# A nanobody against heat shock protein 15, mutation by mutation

The nanobody covered a largely helical surface of heat shock protein 15 from Pseudomonadota. CDR1 and CDR2 lay along a helix that mixes aliphatic and charged side chains, while CDR3 reached across to neighbouring strands and loops. All structures and binding changes described here were predicted by computation, and none was observed experimentally.

Target sequence: MERIDKWLWAARFFKTRTLAKKMVEQGKIKVDGQKCKPSRNIAIGNHISIKKNDQLWEVKVLQMAEKRGSATIAQTLYEETAESIKNRESAILLSKMEYHSTPKPDKRPTKKQRRDIKSFKSQG

Starting nanobody: QVQLQESGGGLVQAGGSLRLSCTTSGRTFSILVVSWFRQAPGEEREFVGAIARLSGDTYYADSVKGRFTISRDNAKNTFYLQMNSLKTEDTAVYYCAALALLPDDPDGKPKEYWGQGTQVTVSS

Predicted complex (target, then binder):
Amino acid sequence: MERIDKWLWAARFFKTRTLAKKMVEQGKIKVDGQKCKPSRNIAIGNHISIKKNDQLWEVKVLQMAEKRGSATIAQTLYEETAESIKNRESAILLSKMEYHSTPKPDKRPTKKQRRDIKSFKSQG
Amino acid sequence: QVQLQESGGGLVQAGGSLRLSCTTSGRTFSILVVSWFRQAPGEEREFVGAIARLSGDTYYADSVKGRFTISRDNAKNTFYLQMNSLKTEDTAVYYCAALALLPDDPDGKPKEYWGQGTQVTVSS
């Protein structure tokens, strides 16, 4: 058993344990579909929902961790669900379809021009 | 880190076929989408197509639809660009690029990793 805030930090979802605790307190984390306190004990097989930087991660706990190791070690602590991965893949492909299917002038638009196009489309 | 290396380029006659490979290493499970681009001398980089790693869904630029096919072999960490009915205007350096989402990234956004490119030359 291990506290959810410690596990999130050890799995490298957050840089510090303090940040992990804050995100749990803000309701960004669910354990088996339920909001929790930073002290919530988790076990192998629990499903963790993590809302981070406009991304939603759904992961299954595979291992407990005593410390925060390398990124390679951290990835062994969980397995992301296929649904979570496919949702992000689909969003990326849709974005590429929209960006590359629009007729373009011979020149690549500047970062400002792309921003202006997005703003115009969202007003519509 | 995700690393990519293209191979399979070379000289081919118009109307012929060529298959490019993009071998990935490092944290390959973090790759969400692999895209192919090409760039002829003095021209802007052009999107060719993309594939979602897990689902296998694809999207192609209009200029290559029906002639090019993107596939992957997840067991080999390799992505393919099959080019059929090649034309002289397909002559370019071809690049693969991977979008990967790593949970420990500081900004939490997908990052793009590029291969070094492989030359494809189509002679008449």
């Amino acid at each position: 058993m291990e506290r959810i805030d410690k596990w999130l930090w050890a799995a490298r979802f957050f840089k510090t344990r303090t940040l992990a605790k804050k995100m749990v307190e803000q309701g960004k984390i669910k354990v088996d579909g339920q909001k929790c306190k930073p002290s919530r004990n988790i076990a192998i097989g629990n499903h963790i929902s993590i809302k981070k930087n406009d991304q939603l991660w759904e992961v299954k706990v595979l291992q407990m961790a005593e410390k925060r190791g390398s990124a390679t070690i951290a990835q062994t602590l969980y397995e992301e669900t296929a649904e979570s991965i496919k949702n992000r893949e689909s969003a990326i492909l849709l974005s590429k379809m929209e960006y590359h299917s629009t007729p373009k002038p011979d020149k690549r638009p500047t970062k400002k021009q792309r921003r202006d196009i997005k703003s115009f489309k969202s007003q519509g | 880190q995700v690393q990519l290396q293209e191979s399979g380029g070379g000289l081919v006659q118009a109307g012929g076929s060529l298959r490019l490979s993009c071998t990935t290493s490092g944290r390959t499970f973090s790759i969400l989408v692999v895209s192919w681009f090409r760039q002829a001398p003095g021209e802007e980089r052009e999107f060719v197509g993309a594939i979602a790693r897990l689902s296998g869904d694809t999207y192609y630029a209009d200029s290559v639809k029906g002639r090019f096919t993107i596939s992957r072999d997840n067991a080999k960490n390799t992505f393919y660009l099959q080019m059929n009915s090649l034309k002289t205007e397909d002559t370019a350096v071809y690049y693969c690029a991977a979008l990967a989402l790593l949970p420990d990234d500081p900004d939490g956004k997908p990052k793009e990793y590029w291969g070094q490119g492989t030359q494809v030359t189509v002679s008449s």

Numbering runs sequentially along each chain and follows no antibody scheme. Each variant was made from the best design so far, called the parent, and compared with it.

## L54I

Leu54 in CDR2 rested against the target's Ile85 and Lys86 and made a backbone hydrogen bond to its Glu89. Predicted engagement of the target intensified with L54I, and this variant became the parent.

Ile54 kept those contacts and also packed against Glu89. Moving the branch closer to the backbone probably fitted the side chain more snugly to the helix.

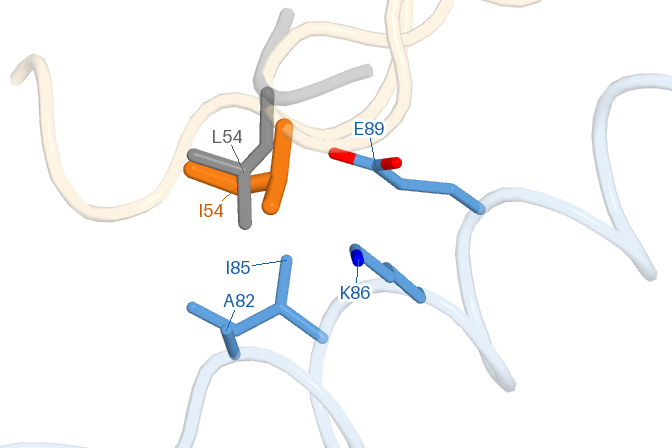
L54I beside target Ala82, Ile85, Lys86 and Glu89, with the old side chain in gray, the new one in orange and target residues in blue. Only one of the repeated predictions is pictured each time, with dashes for its possible hydrogen bonds; the text follows the consensus of the predictions, so the two can differ.

## Y59G

Tyr59 in CDR2 lay against target Lys96 and Met97 and hydrogen-bonded to the backbone of target Ser101. With Y59G in place, the modelled binder appeared to underperform the parent.

Gly59 only grazed target Met97 and Phe120, and the nanobody shifted. Its Glu112 gained a salt bridge to target Lys96, while its Ser35 lost a hydrogen bond to that lysine. The new contacts apparently did not make up for the missing ring and hydroxyl.

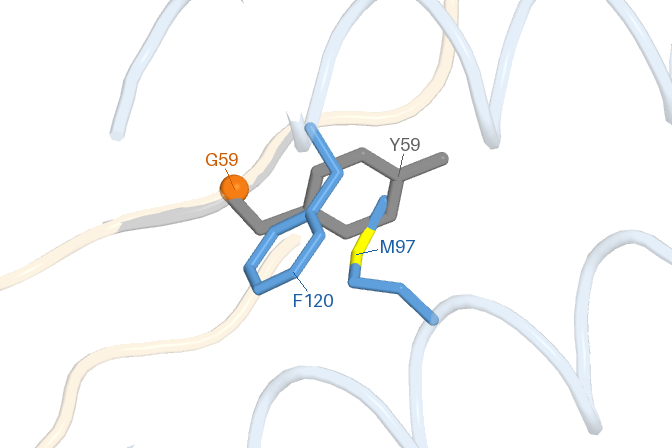
Y59G near target Met97 and Phe120, with the parent superimposed on the new pose.

## S55T

Ser55 in CDR2 touched target Lys86 and made a backbone hydrogen bond to target Glu89. Against the target, the S55T form was predicted to perform worse than the parent.

Thr55 retained both contacts, but the binder's Ile54 came away from target Lys86 and its Leu32 from target Arg88, although CDR3 gained polar contacts. The extra methyl group may have disturbed how the loops sat on the helix.

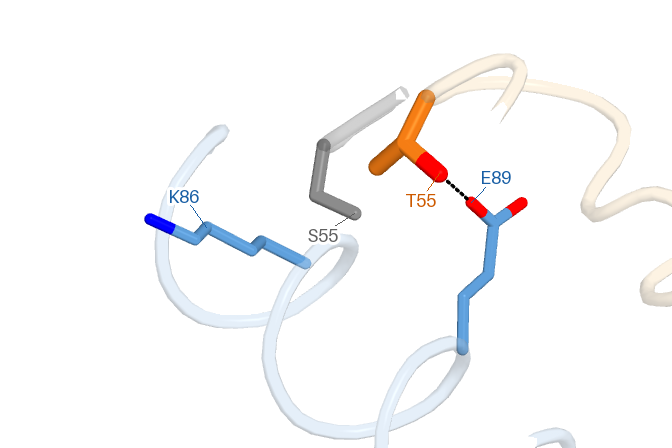
S55T with target Lys86 and Glu89.

## L32P

Leu32 in CDR1 spanned the target's Arg88, Glu89 and Ile92. The model suggested that L32P hindered recognition of the target.

Pro32 still met Glu89 and Ile92 but no longer reached Arg88, and binder Ile54 lost target Lys86. A few contacts formed elsewhere, but proline's shorter reach and constrained backbone probably suited this site less well.

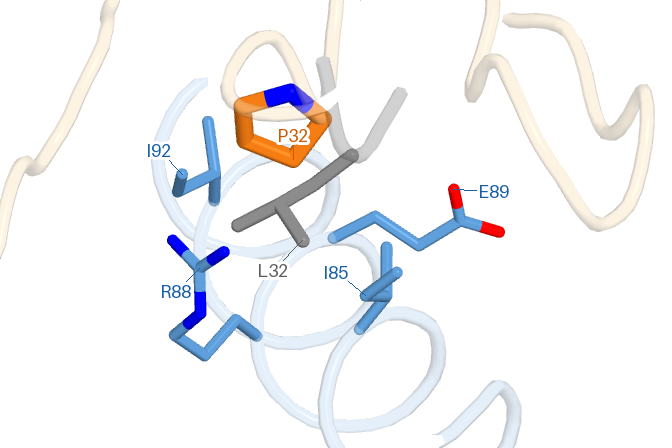
L32P with target Ile85, Arg88, Glu89 and Ile92.

## D57F

Asp57 in CDR2 made only glancing contact with target Leu93. My read on the prediction for D57F: probably a large loss in affinity.

Phe57 did settle against Leu93, and binder Phe37 gained contact with target His100, so the contacts did not explain the loss. The aspartate may have mattered for the loop's shape or for its charge near a basic target.

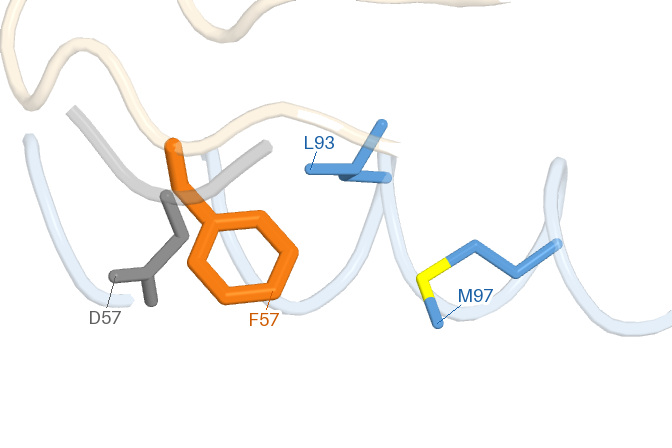
D57F with target Leu93 and Met97.

## R53L

Arg53 in CDR2 was linked to target Glu89 by a backbone hydrogen bond. In the R53L variant, the computed interaction with the target was greatly weakened.

The nanobody could not be placed reliably, which left no new contacts to interpret. Leucine offers the same backbone groups, so the arginine side chain presumably contributed something beyond that bond.

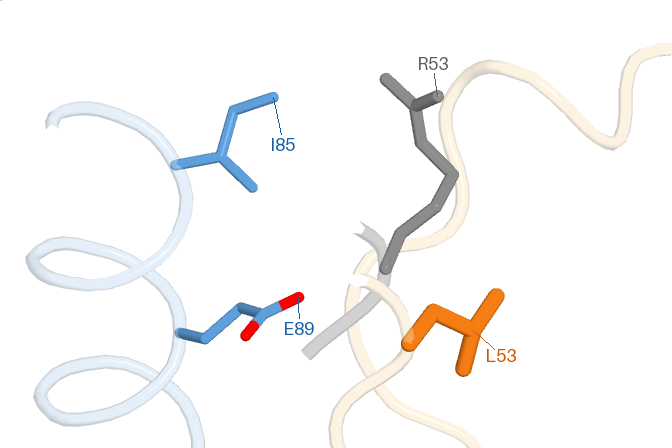
R53L with target Ile85 and Glu89.

## R53Y

R53Y put an aromatic ring and a hydroxyl in place of the same arginine, whose backbone bonded to target Glu89. Predicted engagement of the target waned sharply.

Again no dependable pose emerged. Bulk and hydrogen-bonding capacity seemed to be poor substitutes for a flexible, positively charged side chain.

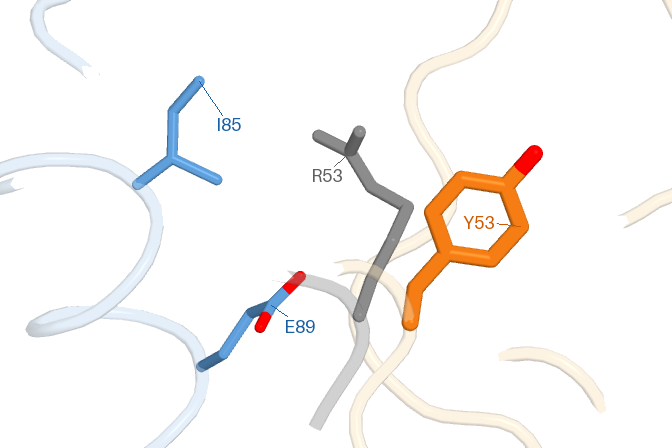
R53Y with target Ile85 and Glu89.

## D104F

In the parent, Asp104 of CDR3 only brushed the target's Arg12, Lys52 and Ala71. With D104F in place, the binder appeared to match the parent in predicted binding, and the mutation was not carried forward.

Phe104 lay against Arg12 and Ala71. Its added packing may have roughly offset the loss of a negative charge near two basic residues.

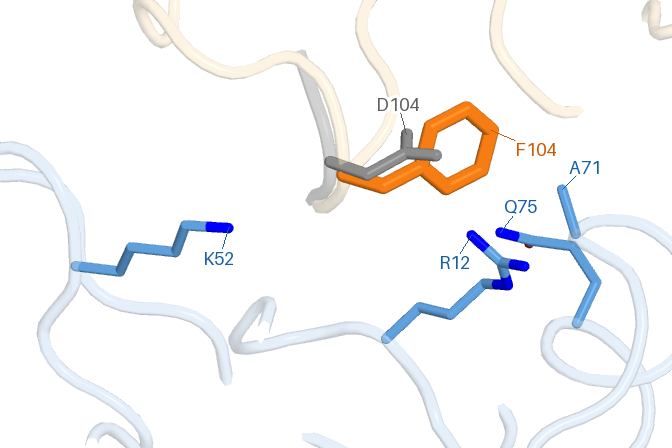
D104F with target Arg12, Lys52, Ala71 and Gln75.

## R53W

R53W introduced the largest aromatic side chain where Arg53 had made its backbone bond to target Glu89. Against the target, this form was computed to perform far worse than the parent.

Trp53 scarcely reached Glu89, and the nanobody moved. Its Leu32 lost target Arg88 and Glu89, and its Ile54 lost target Lys86. Despite new contacts to target Lys15 and Lys96, replacing the arginine seemed to unseat both loops.

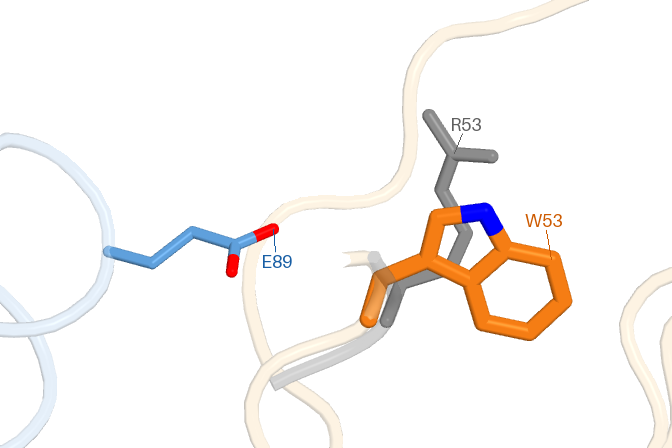
R53W near target Glu89, with the parent superimposed on the new pose.

## R53H

R53H exchanged Arg53, with its backbone link to target Glu89, for a smaller, polar and mostly neutral ring. The model suggested that this severely hindered recognition of the target.

His53 made only marginal contact with Glu89 in a shifted pose, and binder Phe29, Leu32 and Ile54 each lost a contact. Taken together, the replacements suggested that arginine's length or charge helped to position CDR2 by Glu89, although its backbone bond alone did not show how.

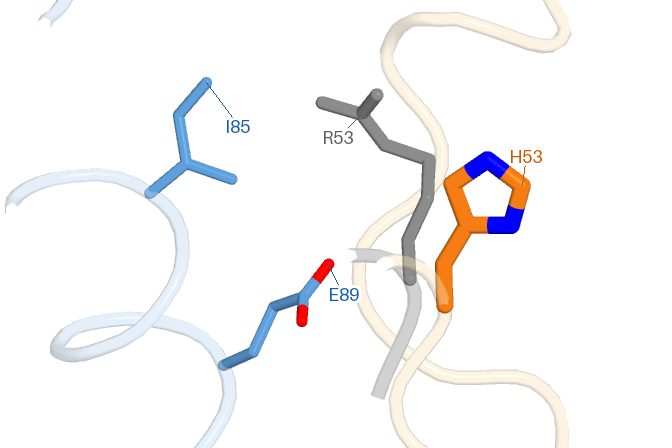
R53H with target Ile85 and Glu89.

## V33A

Val33 in CDR1 sat against target Ile92 and Lys96. I read the prediction for V33A as a probable large loss in affinity.

No trustworthy arrangement of the complex was found. Removing two methyl groups probably left too little nonpolar surface against the middle of the helical patch.

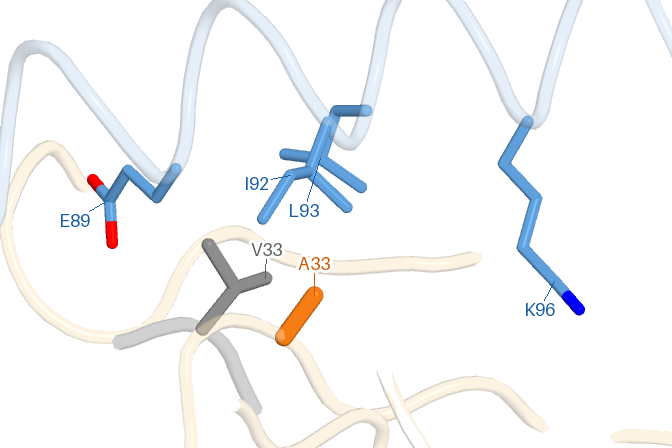
V33A with target Glu89, Ile92, Leu93 and Lys96.

## V33I

V33I added one carbon to the valine that contacted target Ile92 and Lys96. In this variant, the predicted interaction with the target was strengthened, and V33I/L54I became the parent.

Ile33 kept both contacts and extended to target Glu89, while binder Asp104 gained a salt bridge to target Arg12. Isoleucine likely filled the space more completely while preserving valine's branched shape.

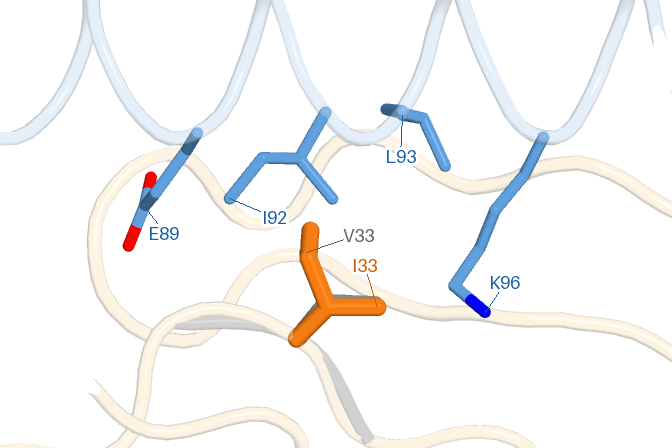
V33I with target Glu89, Ile92, Leu93 and Lys96, with the parent superimposed on the new pose.

## L99D

Leu99 in CDR3 made a hydrophobic contact with target Ile92, and L99D placed a carboxylate there. Computed engagement of the target intensified, making V33I/L54I/L99D the parent.

Asp99 still touched Ile92 and formed a salt bridge with target Lys96. Elsewhere in CDR3, Leu101 reached target Arg88, Pro110 met target Ile92, and Gly108 made a backbone hydrogen bond to target Gln55. Pairing with the lysine probably drove the gain, perhaps helped by closer seating of the whole loop.

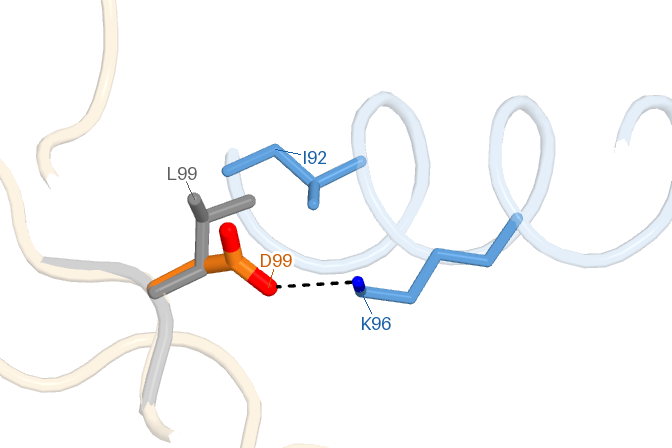
L99D near target Ile92 and Lys96, with the parent superimposed on the new pose.

## G108N

Gly108 in CDR3 contacted the target through that backbone bond to Gln55. With G108N in place, the binder was predicted to underperform the parent.

Asn108 hydrogen-bonded to target Gln55 and the backbone of target Lys52, and packed against the target's Lys52 and Asn53. These richer contacts did not account for the result. Glycine may have allowed a loop conformation that was more costly for asparagine.

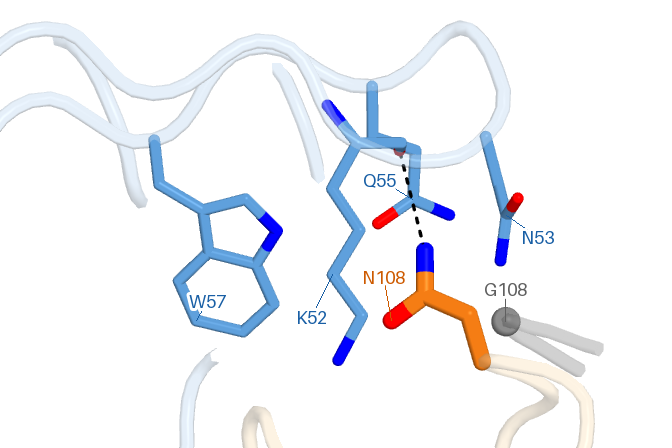
G108N with target Lys52, Asn53, Gln55 and Trp57.

## R27K

Arg27 in CDR1 lay just within reach of target Ala71 and Thr72. Against the target, the modelled R27K form performed on a par with the parent, which was retained.

Lys27 skimmed the same two residues. Keeping the charge at such a peripheral position probably left little to change.

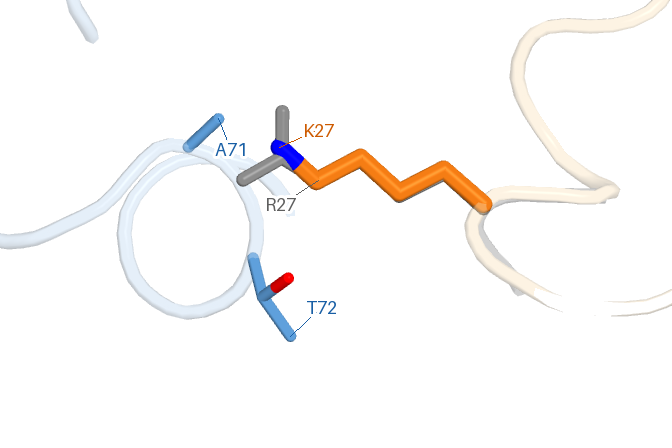
R27K with target Ala71 and Thr72.

## F29D

Phe29 in CDR1 leaned on target Gln75. The model suggested that F29D hindered recognition of the target.

Asp29 hardly reached Gln75, and binder Leu101 lost its contact with target Arg88. A short, charged side chain apparently could not replace the broad packing face of the ring.

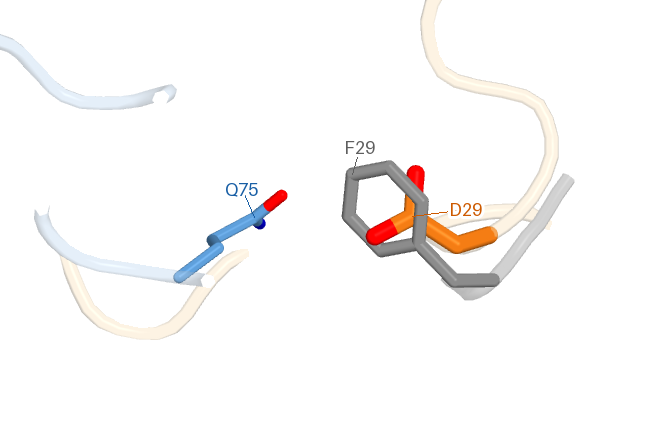
F29D with target Gln75.

## I33Y

In this parent, Ile33 of CDR1 nestled among target Glu89, Ile92, Leu93 and Lys96. My read on the computed result for I33Y: probably a steep drop in affinity.

Tyr33 kept the last three but lost Glu89, while binder Phe47 gained target Met97 and binder Glu112 paired with target Lys96. The contacts alone hardly explained so large a drop. Alongside the alanine and isoleucine results, it suggested a site sized for a medium aliphatic side chain.

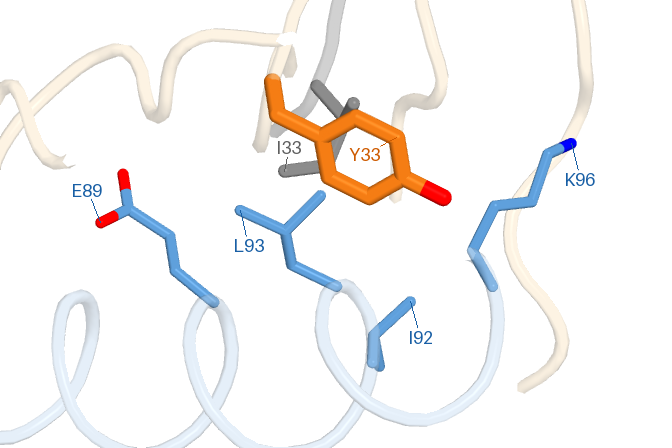
I33Y with target Glu89, Ile92, Leu93 and Lys96.

## L101V

Leu101 in CDR3 bridged the target's strand residue Trp57 and helix residue Arg88. In the L101V variant, the predicted interaction with the target was weakened.

Val101 reached only Trp57. The salt bridge from binder Asp104 to target Arg12 and the bond from binder Gly108 to target Gln55 also disappeared, though binder Asp107 gained a backbone bond to target Asn53. Valine was probably too short to span the gap and hold the loop in place.

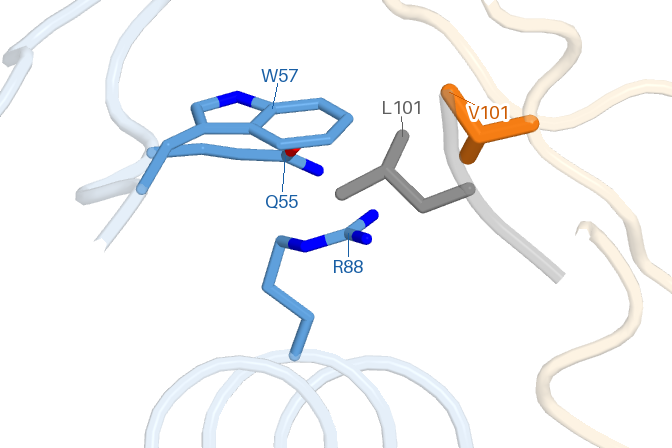
L101V with target Gln55, Trp57 and Arg88.

## V33I/L54I/L99D and what the target favored

The best design carried V33I/L54I/L99D. It was predicted to bind far better than the starting nanobody, and its interface was modelled with confidence.

Final nanobody: QVQLQESGGGLVQAGGSLRLSCTTSGRTFSILIVSWFRQAPGEEREFVGAIARISGDTYYADSVKGRFTISRDNAKNTFYLQMNSLKTEDTAVYYCAADALLPDDPDGKPKEYWGQGTQVTVSS

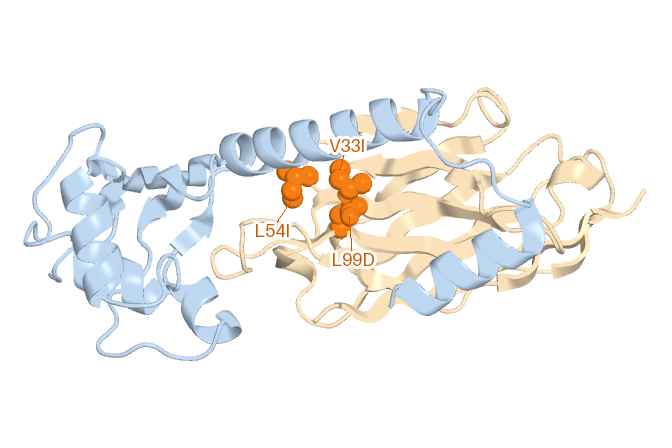
The final complex, with the target in pale blue, the binder in pale orange and the V33I/L54I/L99D side chains as orange spheres.

The predictions favored medium, branched aliphatic side chains along the target helix from Ile85 to Lys96, with leucine at binder position 32 and isoleucine at 33 and 54. Two charged target residues served as anchors. Glu89 took backbone hydrogen bonds from binder residues 53 to 55, where arginine at 53 and serine at 55 did best, and Lys96 paired with an aspartate at binder position 99.

Around that core, the models favored keeping the binder's aromatic Phe29 and Tyr59, the reach of its Leu101, and its Gly108. Binder Pro103, against target Phe13 and Trp57, and binder Phe47, against target His100, also contributed contacts but were never varied. Binder positions 27 and 104 each tolerated the one substitution tried.

The changes the predictions disfavored most in the binder were replacing Arg53, putting alanine or tyrosine at position 33, and putting phenylalanine at 57. Added contacts alone were an unreliable guide, and the favored mutations kept a residue's existing contacts while adding a closer fit or a complementary charge.